Our target was a bacterial protein with a cyclophilin-like domain. The site was a patch of strands and adjoining loops, where aromatic side chains lay among polar groups and exposed backbone. The binder was a nanobody, a single antibody domain with three binding loops, CDR1 to CDR3.

The target sequence: MMIMEVNGTAIQIKLEQNSSVDAMKELLRQGSITIPMKDYAHMEKFGNLGTRLPRNDKQITTKAGDVILSEGNLLVIYYAPNTWKFTRLGKVVNLTEKELKKVLGKGNIMATLILKDE

The starting nanobody: EVQLVESGGGVVQPGGSLRLSCAASGFLFSDYQMSWVRQAPGKGPEWVSWIQWDGDLAYYADSVKGRFTISRDNSKNTLYLQMNSLRPEDTALYYCATDRAHRWRLHSSSQGTLVTVSS

In silico complex, binder last:
Amino acid sequence: MMIMEVNGTAIQIKLEQNSSVDAMKELLRQGSITIPMKDYAHMEKFGNLGTRLPRNDKQITTKAGDVILSEGNLLVIYYAPNTWKFTRLGKVVNLTEKELKKVLGKGNIMATLILKDE
Amino acid sequence: EVQLVESGGGVVQPGGSLRLSCAASGFLFSDYQMSWVRQAPGKGPEWVSWIQWDGDLAYYADSVKGRFTISRDNSKNTLYLQMNSLRPEDTALYYCATDRAHRWRLHSSSQGTLVTVSS
């Protein structure tokens, strides 16, 4: 389980099982990280992890709550569809699409990433 | 090298319509998501609309949603913006932009096309 904290609200993310997720967990075992994330095109928030993780890219169409690794170094949370080559990291499990959009809000956010259940 | 040539701007009254075109060359147009970006006098660039590489998905800024329609014709390497119900606040220089890796990029070849909405 990974937590993305935005404006004091915890977004709970159930992680996939793949080498990209394994590397993400190892990164977060060293401590929580806080990254700036930008809104793009009213479909996603994305931010640079500051490091490159292993890629497991497949063409997918996102849904609200999909958490993605893009290009090996971008963390992306989707709240609308997009079809591209992405690595799926996990999905939001504690919020509906409407609630997620409200928590993420308009514009840019600061997100704190925390590993739980390890 | 990326070449983008915008056209279709002009002077219209509030409530009017215009259709912008962007002719693309020098790259594989069908591989790129595309955006329209506008810049009003004295303001920074504002993202307007985005379209997926195949034309299957499109998104809009709140200020234009329901009034503007982005489209593309990959066989003609052309991007379009249909602008209806134009308002004075839509007055701006309009640019087309390539869009990969979660961001739009303006290119030096792009001069933009001016849209002026006034009575």

Residues were numbered sequentially along each chain, without an antibody scheme. Nothing here was measured: every structure came from a prediction model, and every effect on binding from its assessment of the interface. Each round made one or two mutations in the best design so far, the template, and compared the variant with it.

## Round 1: H102R

We began in CDR3, where arginine replaced the binder's H102. The histidine had hydrogen-bonded to the target's E44 and S70 and nestled against F46, V76 and F86. Predicted binding was weaker, so the starting design remained the template. The model could not place the variant with confidence, but arginine was plausibly too long for a partly hydrophobic pocket that suited a compact ring.

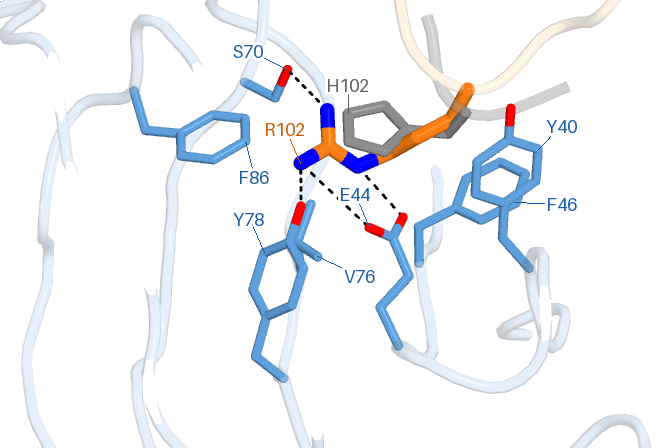
H102R is shown near target residues E44, F46, S70 and F86, with the old side chain gray, the new one orange and the target's residues blue. In every panel, a dashed line is a polar contact in that particular model; some don't hold up in repeat predictions, and the text doesn't count them.

## Round 2: Q52N/Y59F

Two mutations came together around CDR2. The binder's Q52 had hydrogen-bonded to the backbone of target T83, while Y59 had bonded to the backbone of target P81 and rested on M43 and A80. The pair was predicted to weaken binding greatly, and no reliable structure emerged. A shorter amide and a missing hydroxyl might have cost both backbone bonds.

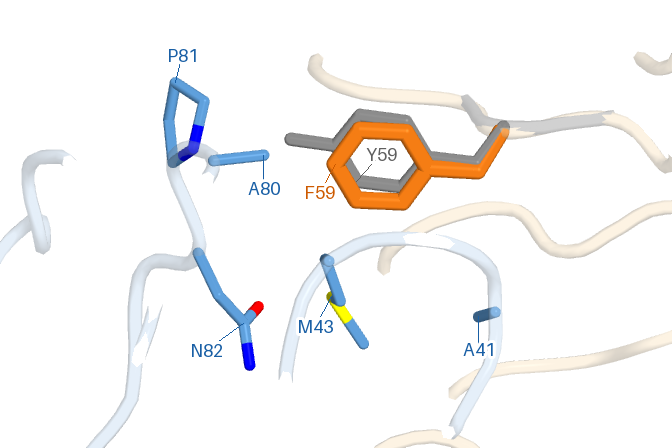
Y59F, with the variant laid onto the template's pose, is shown beside target M43, A80 and P81.

## Round 3: Y59F

Here Y59F stood alone, removing the hydroxyl from the tyrosine that had bonded to target P81. The variant was inferior by the score, though less so than the pair. Its placement was uncertain, but the loss suggested that a ring against target M43 and A80 was not enough without the hydrogen bond.

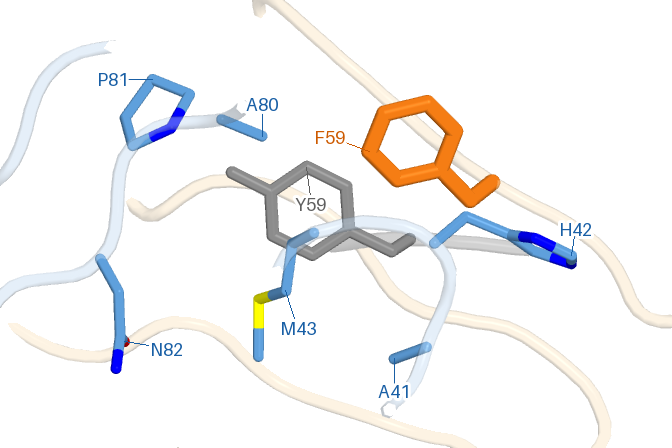
Y59F is shown among target residues that include M43, A80 and P81.

## Round 4: L57I/D99A

The binder's L57 had leaned on target P81, and D99 had both touched and hydrogen-bonded to target Y40. With isoleucine and alanine in their places, predicted binding was much weaker. No trustworthy contacts could be read. Alanine's side chain could not accept a hydrogen bond, a likely cost, although neither mutation was tested alone.

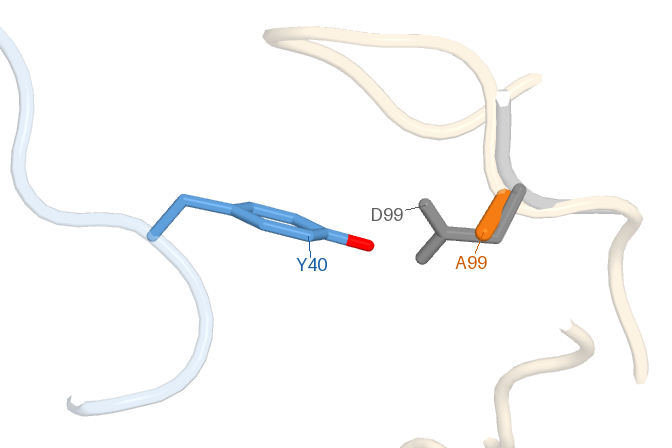
D99A is shown beside target Y40, with the variant overlaid on the template's pose.

## Round 5: D31M/R103W

Next, two charged binder residues became hydrophobic. D31 in CDR1 had only grazed target W84, and R103 in CDR3 had only grazed target Y40. The combination was predicted to diminish binding sharply. The model found no convincing arrangement, and such faint original contacts did not explain so large a loss.

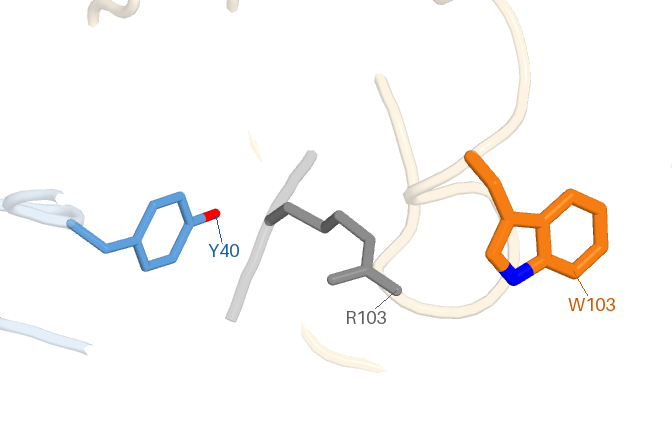
R103W appears near target Y40, with the variant laid onto the template's pose.

## Round 6: Q52T/D99Y

These mutations changed two hydrogen-bonding residues, Q52 at the backbone of target T83 and D99 at target Y40. By the score, the variant was far inferior, and its position on the target was unresolved. Threonine may have been too short to reach, tyrosine too bulky to fit, or both.

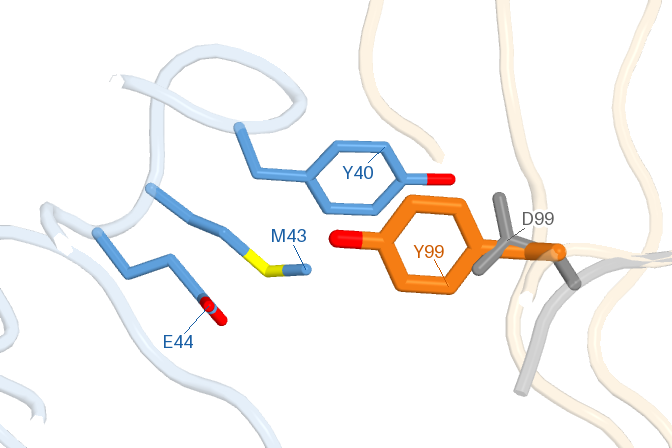
D99Y is superimposed on the template's pose, near target Y40, M43 and E44.

## Round 7: Y59D

We returned to the binder's Y59, putting aspartate where tyrosine had met target M43, A80 and P81. Predicted binding was far weaker. Without a dependable structure we could only infer the reason: a short, charged side chain probably gave up both the ring's packing and the reach to the backbone.

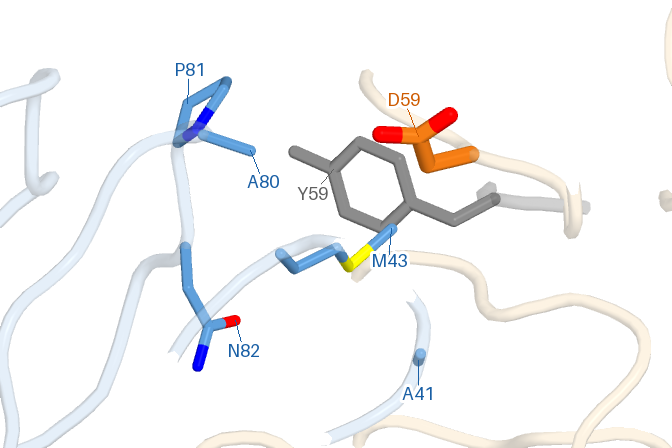
Y59D is shown with target M43, A80 and P81.

## Round 8: L28T/R103S

Two binder residues became small and polar. L28 in CDR1 had made no consistent target contact, and R103 had merely brushed target Y40. The pair was predicted to strengthen binding, and it became the template.

T28 still had no lasting partner and S103 still only brushed Y40, but the binder's H102 gained a contact with target L74. A smaller neighbor may have let the histidine settle into its pocket, though the gain could not be assigned to either mutation.

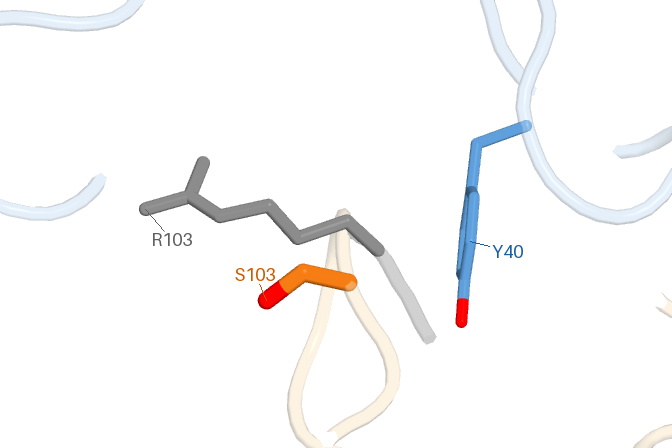
R103S is shown next to target Y40.

## Round 9: D99N

On the template carrying L28T/R103S, asparagine replaced D99, the hydrogen-bond partner of target Y40. This was predicted to weaken binding severely, and the model could not settle on a complex. Since asparagine kept roughly the size of aspartate, the position probably needed the charged carboxylate itself, whether for the bond to Y40 or for the shape of CDR3.

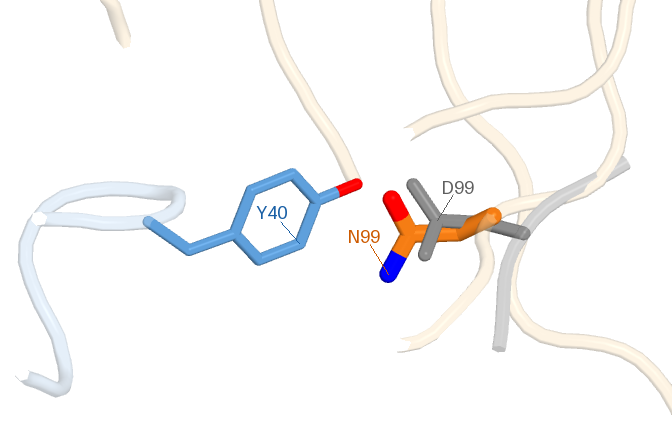
D99N faces target Y40, with the variant laid onto the template's pose.

## Round 10: D99Y/H102Q

Both mutations fell in CDR3, where D99 had bonded to target Y40 and H102 to target E44 and S70. The variant was much inferior by the score, with no reliable placement. Glutamine offered hydrogen bonds without a flat ring, and tyrosine removed the carboxylate, so either could have been responsible.

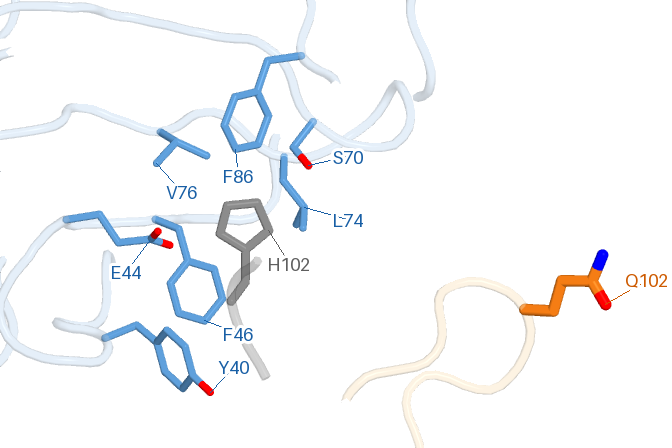
H102Q, overlaid on the template's pose, is shown among target E44, F46, S70, L74 and F86.

## Round 11: Y59W/W104L

One aromatic residue grew and another became leucine. Y59 had contacted target M43, A80 and P81, while the binder's W104 had lain against target Y40 and bonded to it through its own backbone. Predicted binding fell steeply, and the new contacts were uncertain. Tryptophan may not have reproduced the tyrosine's hydrogen bond, and leucine may have supported Y40 less well.

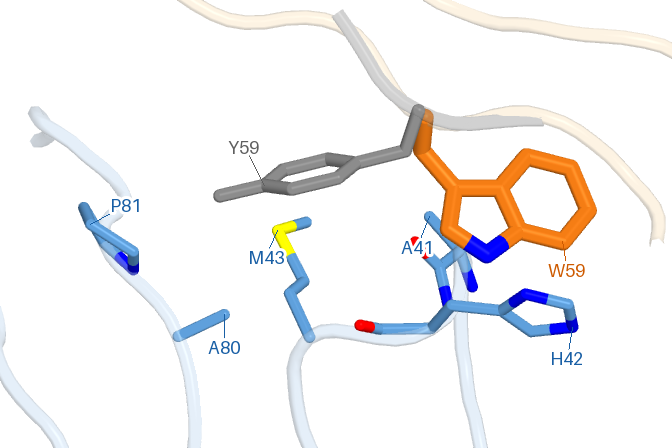
Y59W is shown near target M43, A80 and P81, with the variant placed on the template's pose.

## Round 12: Y59F/A101P

This round took the hydroxyl from Y59, the partner of target P81, and put proline at the binder's A101, which had lightly touched target W84. Together they were predicted to diminish binding greatly. No credible complex resulted. Proline could have distorted the backbone just before H102, but its effect was not separated from that of Y59F.

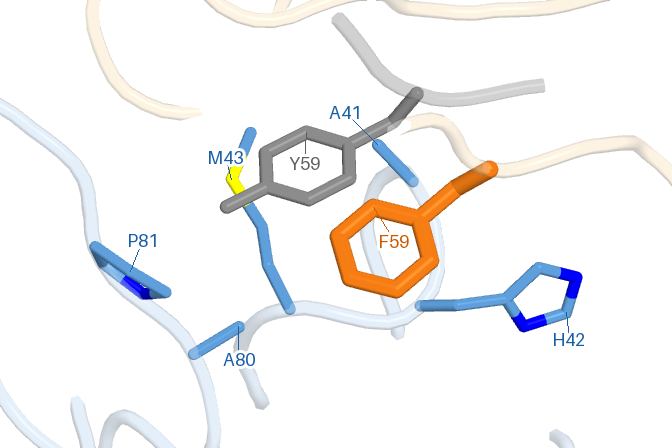
Y59F appears alongside target H42, M43, A80 and P81.

## Round 13: Y59F

Y59F was then made alone on the L28T/R103S template, where the tyrosine still bonded to the backbone of target P81. Predicted binding was much weaker, again with no secure placement. Losing the hydroxyl was thus enough for a large drop in this background, so the previous round told us little about proline.

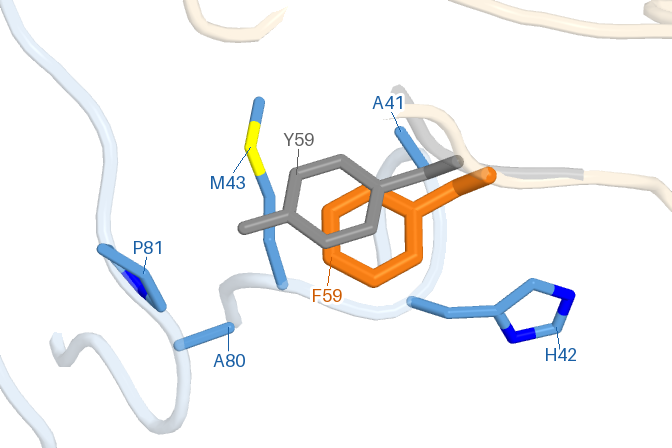
Y59F is shown on its own, near target A41, M43, A80 and P81.

## Round 14: H102L

Leucine replaced H102, which had bonded to target E44 and S70 and fitted against F46, L74, V76 and F86. The mutation was predicted to weaken binding, and the template stayed.

L102 held no steady contact with the target, and the contacts around target Y40 shifted. The binder's S35 and the backbone of D99 gained hydrogen bonds to it and R100 moved against it, while D99 lost its packing and W104 its backbone bond. Hydrophobicity alone apparently could not hold the loop in the pocket.

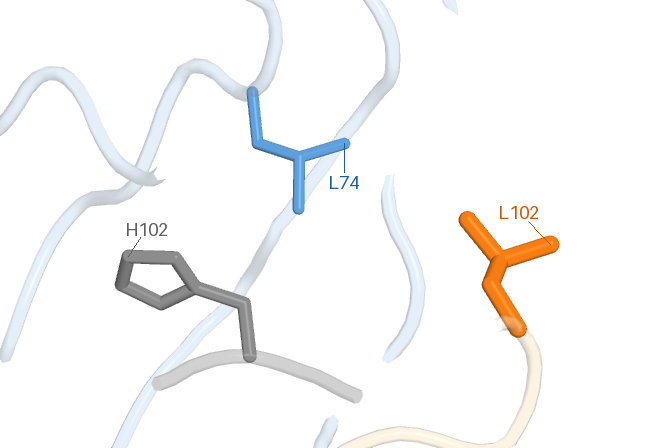
H102L is shown with target L74, the old binder laid onto the new pose.

## Round 15: Q52S

In CDR2, serine replaced Q52, which had reached the backbone of target T83 with a hydrogen bond. The score placed this variant far below the template, and its geometry was unreliable. Serine, like the asparagine and threonine tried earlier in pairs, was polar but shorter, which suggested that reach mattered.

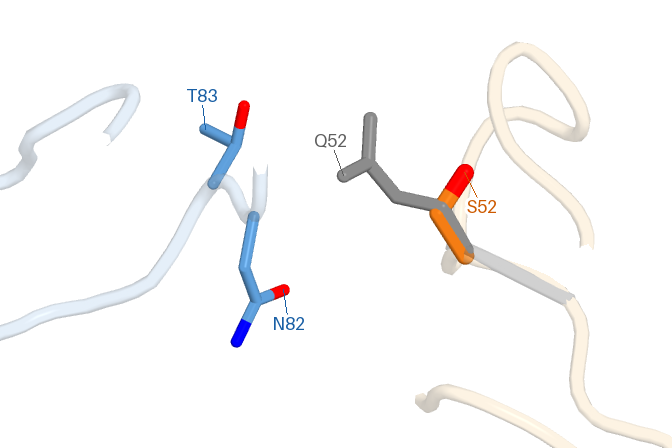
Q52S is shown beside target N82 and T83, with the variant laid onto the template's pose.

## Round 16: A101V

Valine added two methyl groups to the binder's A101, which had only skimmed target W84. Predicted binding was weaker. The model gave no firm view of the new contacts, but a branched side chain may have crowded the site or strained the loop beside H102.

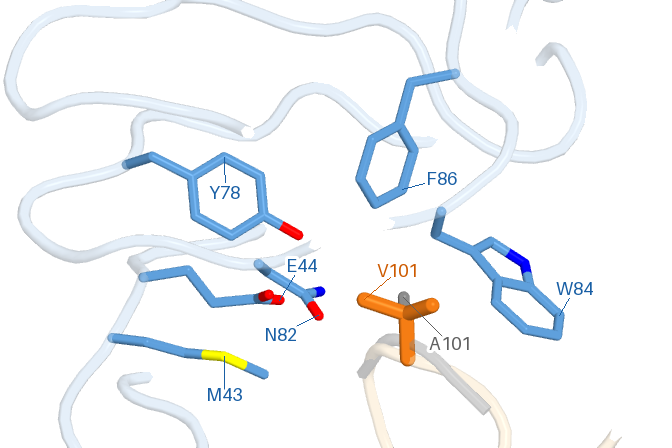
A101V is shown among target M43, E44, Y78, W84 and F86.

## Round 17: L57Y

Tyrosine replaced L57, the CDR2 residue that had rested on target P81. This was predicted to boost binding, and L57Y joined the template. Y57 kept the contact with P81 and also reached target T61, so the larger ring probably helped by covering more surface.

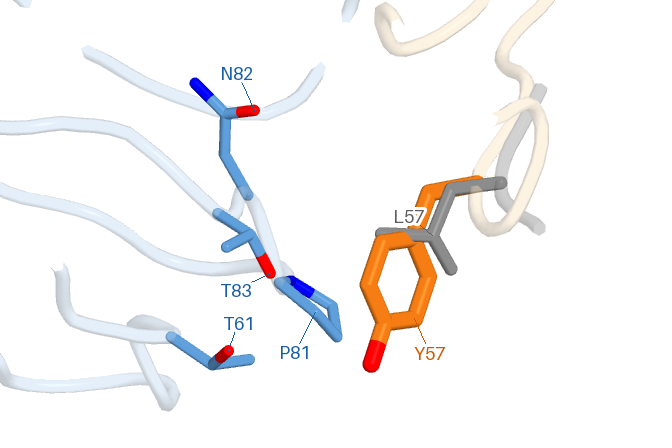
L57Y is shown with target T61, P81, N82 and T83.

## Round 18: D56A

Next door, alanine replaced the binder's D56, which had no persistent contact with the target. The variant was superior by the score and became the template. A56 had no steady partner either, and the binder's W50 lost its packing against target Y40, so the contacts did not explain the gain. Removing a charge or altering the CDR2 turn might have contributed.

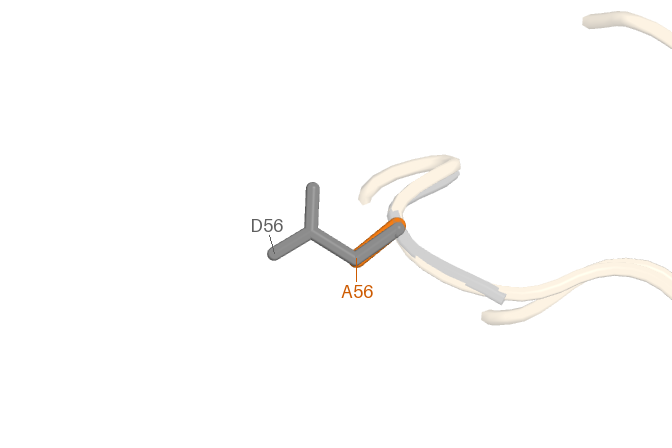
D56A is shown with no target residue close enough to be drawn.

## The overall best and its lessons

The best design carried L28T/D56A/L57Y/R103S. Its predicted binding was far stronger than that of the starting nanobody, although the modelled interface was only moderately confident.

Its sequence: EVQLVESGGGVVQPGGSLRLSCAASGFTFSDYQMSWVRQAPGKGPEWVSWIQWDGAYAYYADSVKGRFTISRDNSKNTLYLQMNSLRPEDTALYYCATDRAHSWRLHSSSQGTLVTVSS

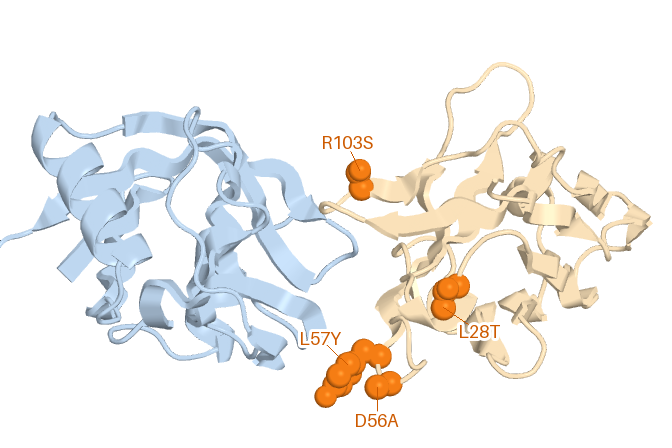
The whole final complex is shown with the target pale blue, the binder pale orange and the side chains that differ from the start as orange spheres.

So what did this target want from a binder? The predictions favored four well-matched polar side chains: histidine at 102 for the pocket around target E44, S70 and F86, aspartate at 99 for target Y40, glutamine at 52 to reach the backbone of target T83, and tyrosine at 59, hydroxyl included, for the backbone of target P81.

Around them, the binder's W47, W50 and W53 covered target A41 to M43, N82 and W84, the backbone of W104 bonded to target Y40, and D62 formed a salt bridge with target K106, though none of these binder residues was mutated alone. At the rim, the predictions favored tyrosine at 57 to span target T61 and P81, alanine at 56, and threonine at 28 paired with serine at 103.

They argued against shortening Q52, neutralizing D99, enlarging A101 to valine, or trading the ring of H102 for a long charged or purely hydrophobic side chain. Even mutations as conservative as Y59F and D99N were costly in the model, which favored keeping the central hydrogen bonds and varying the residues around them.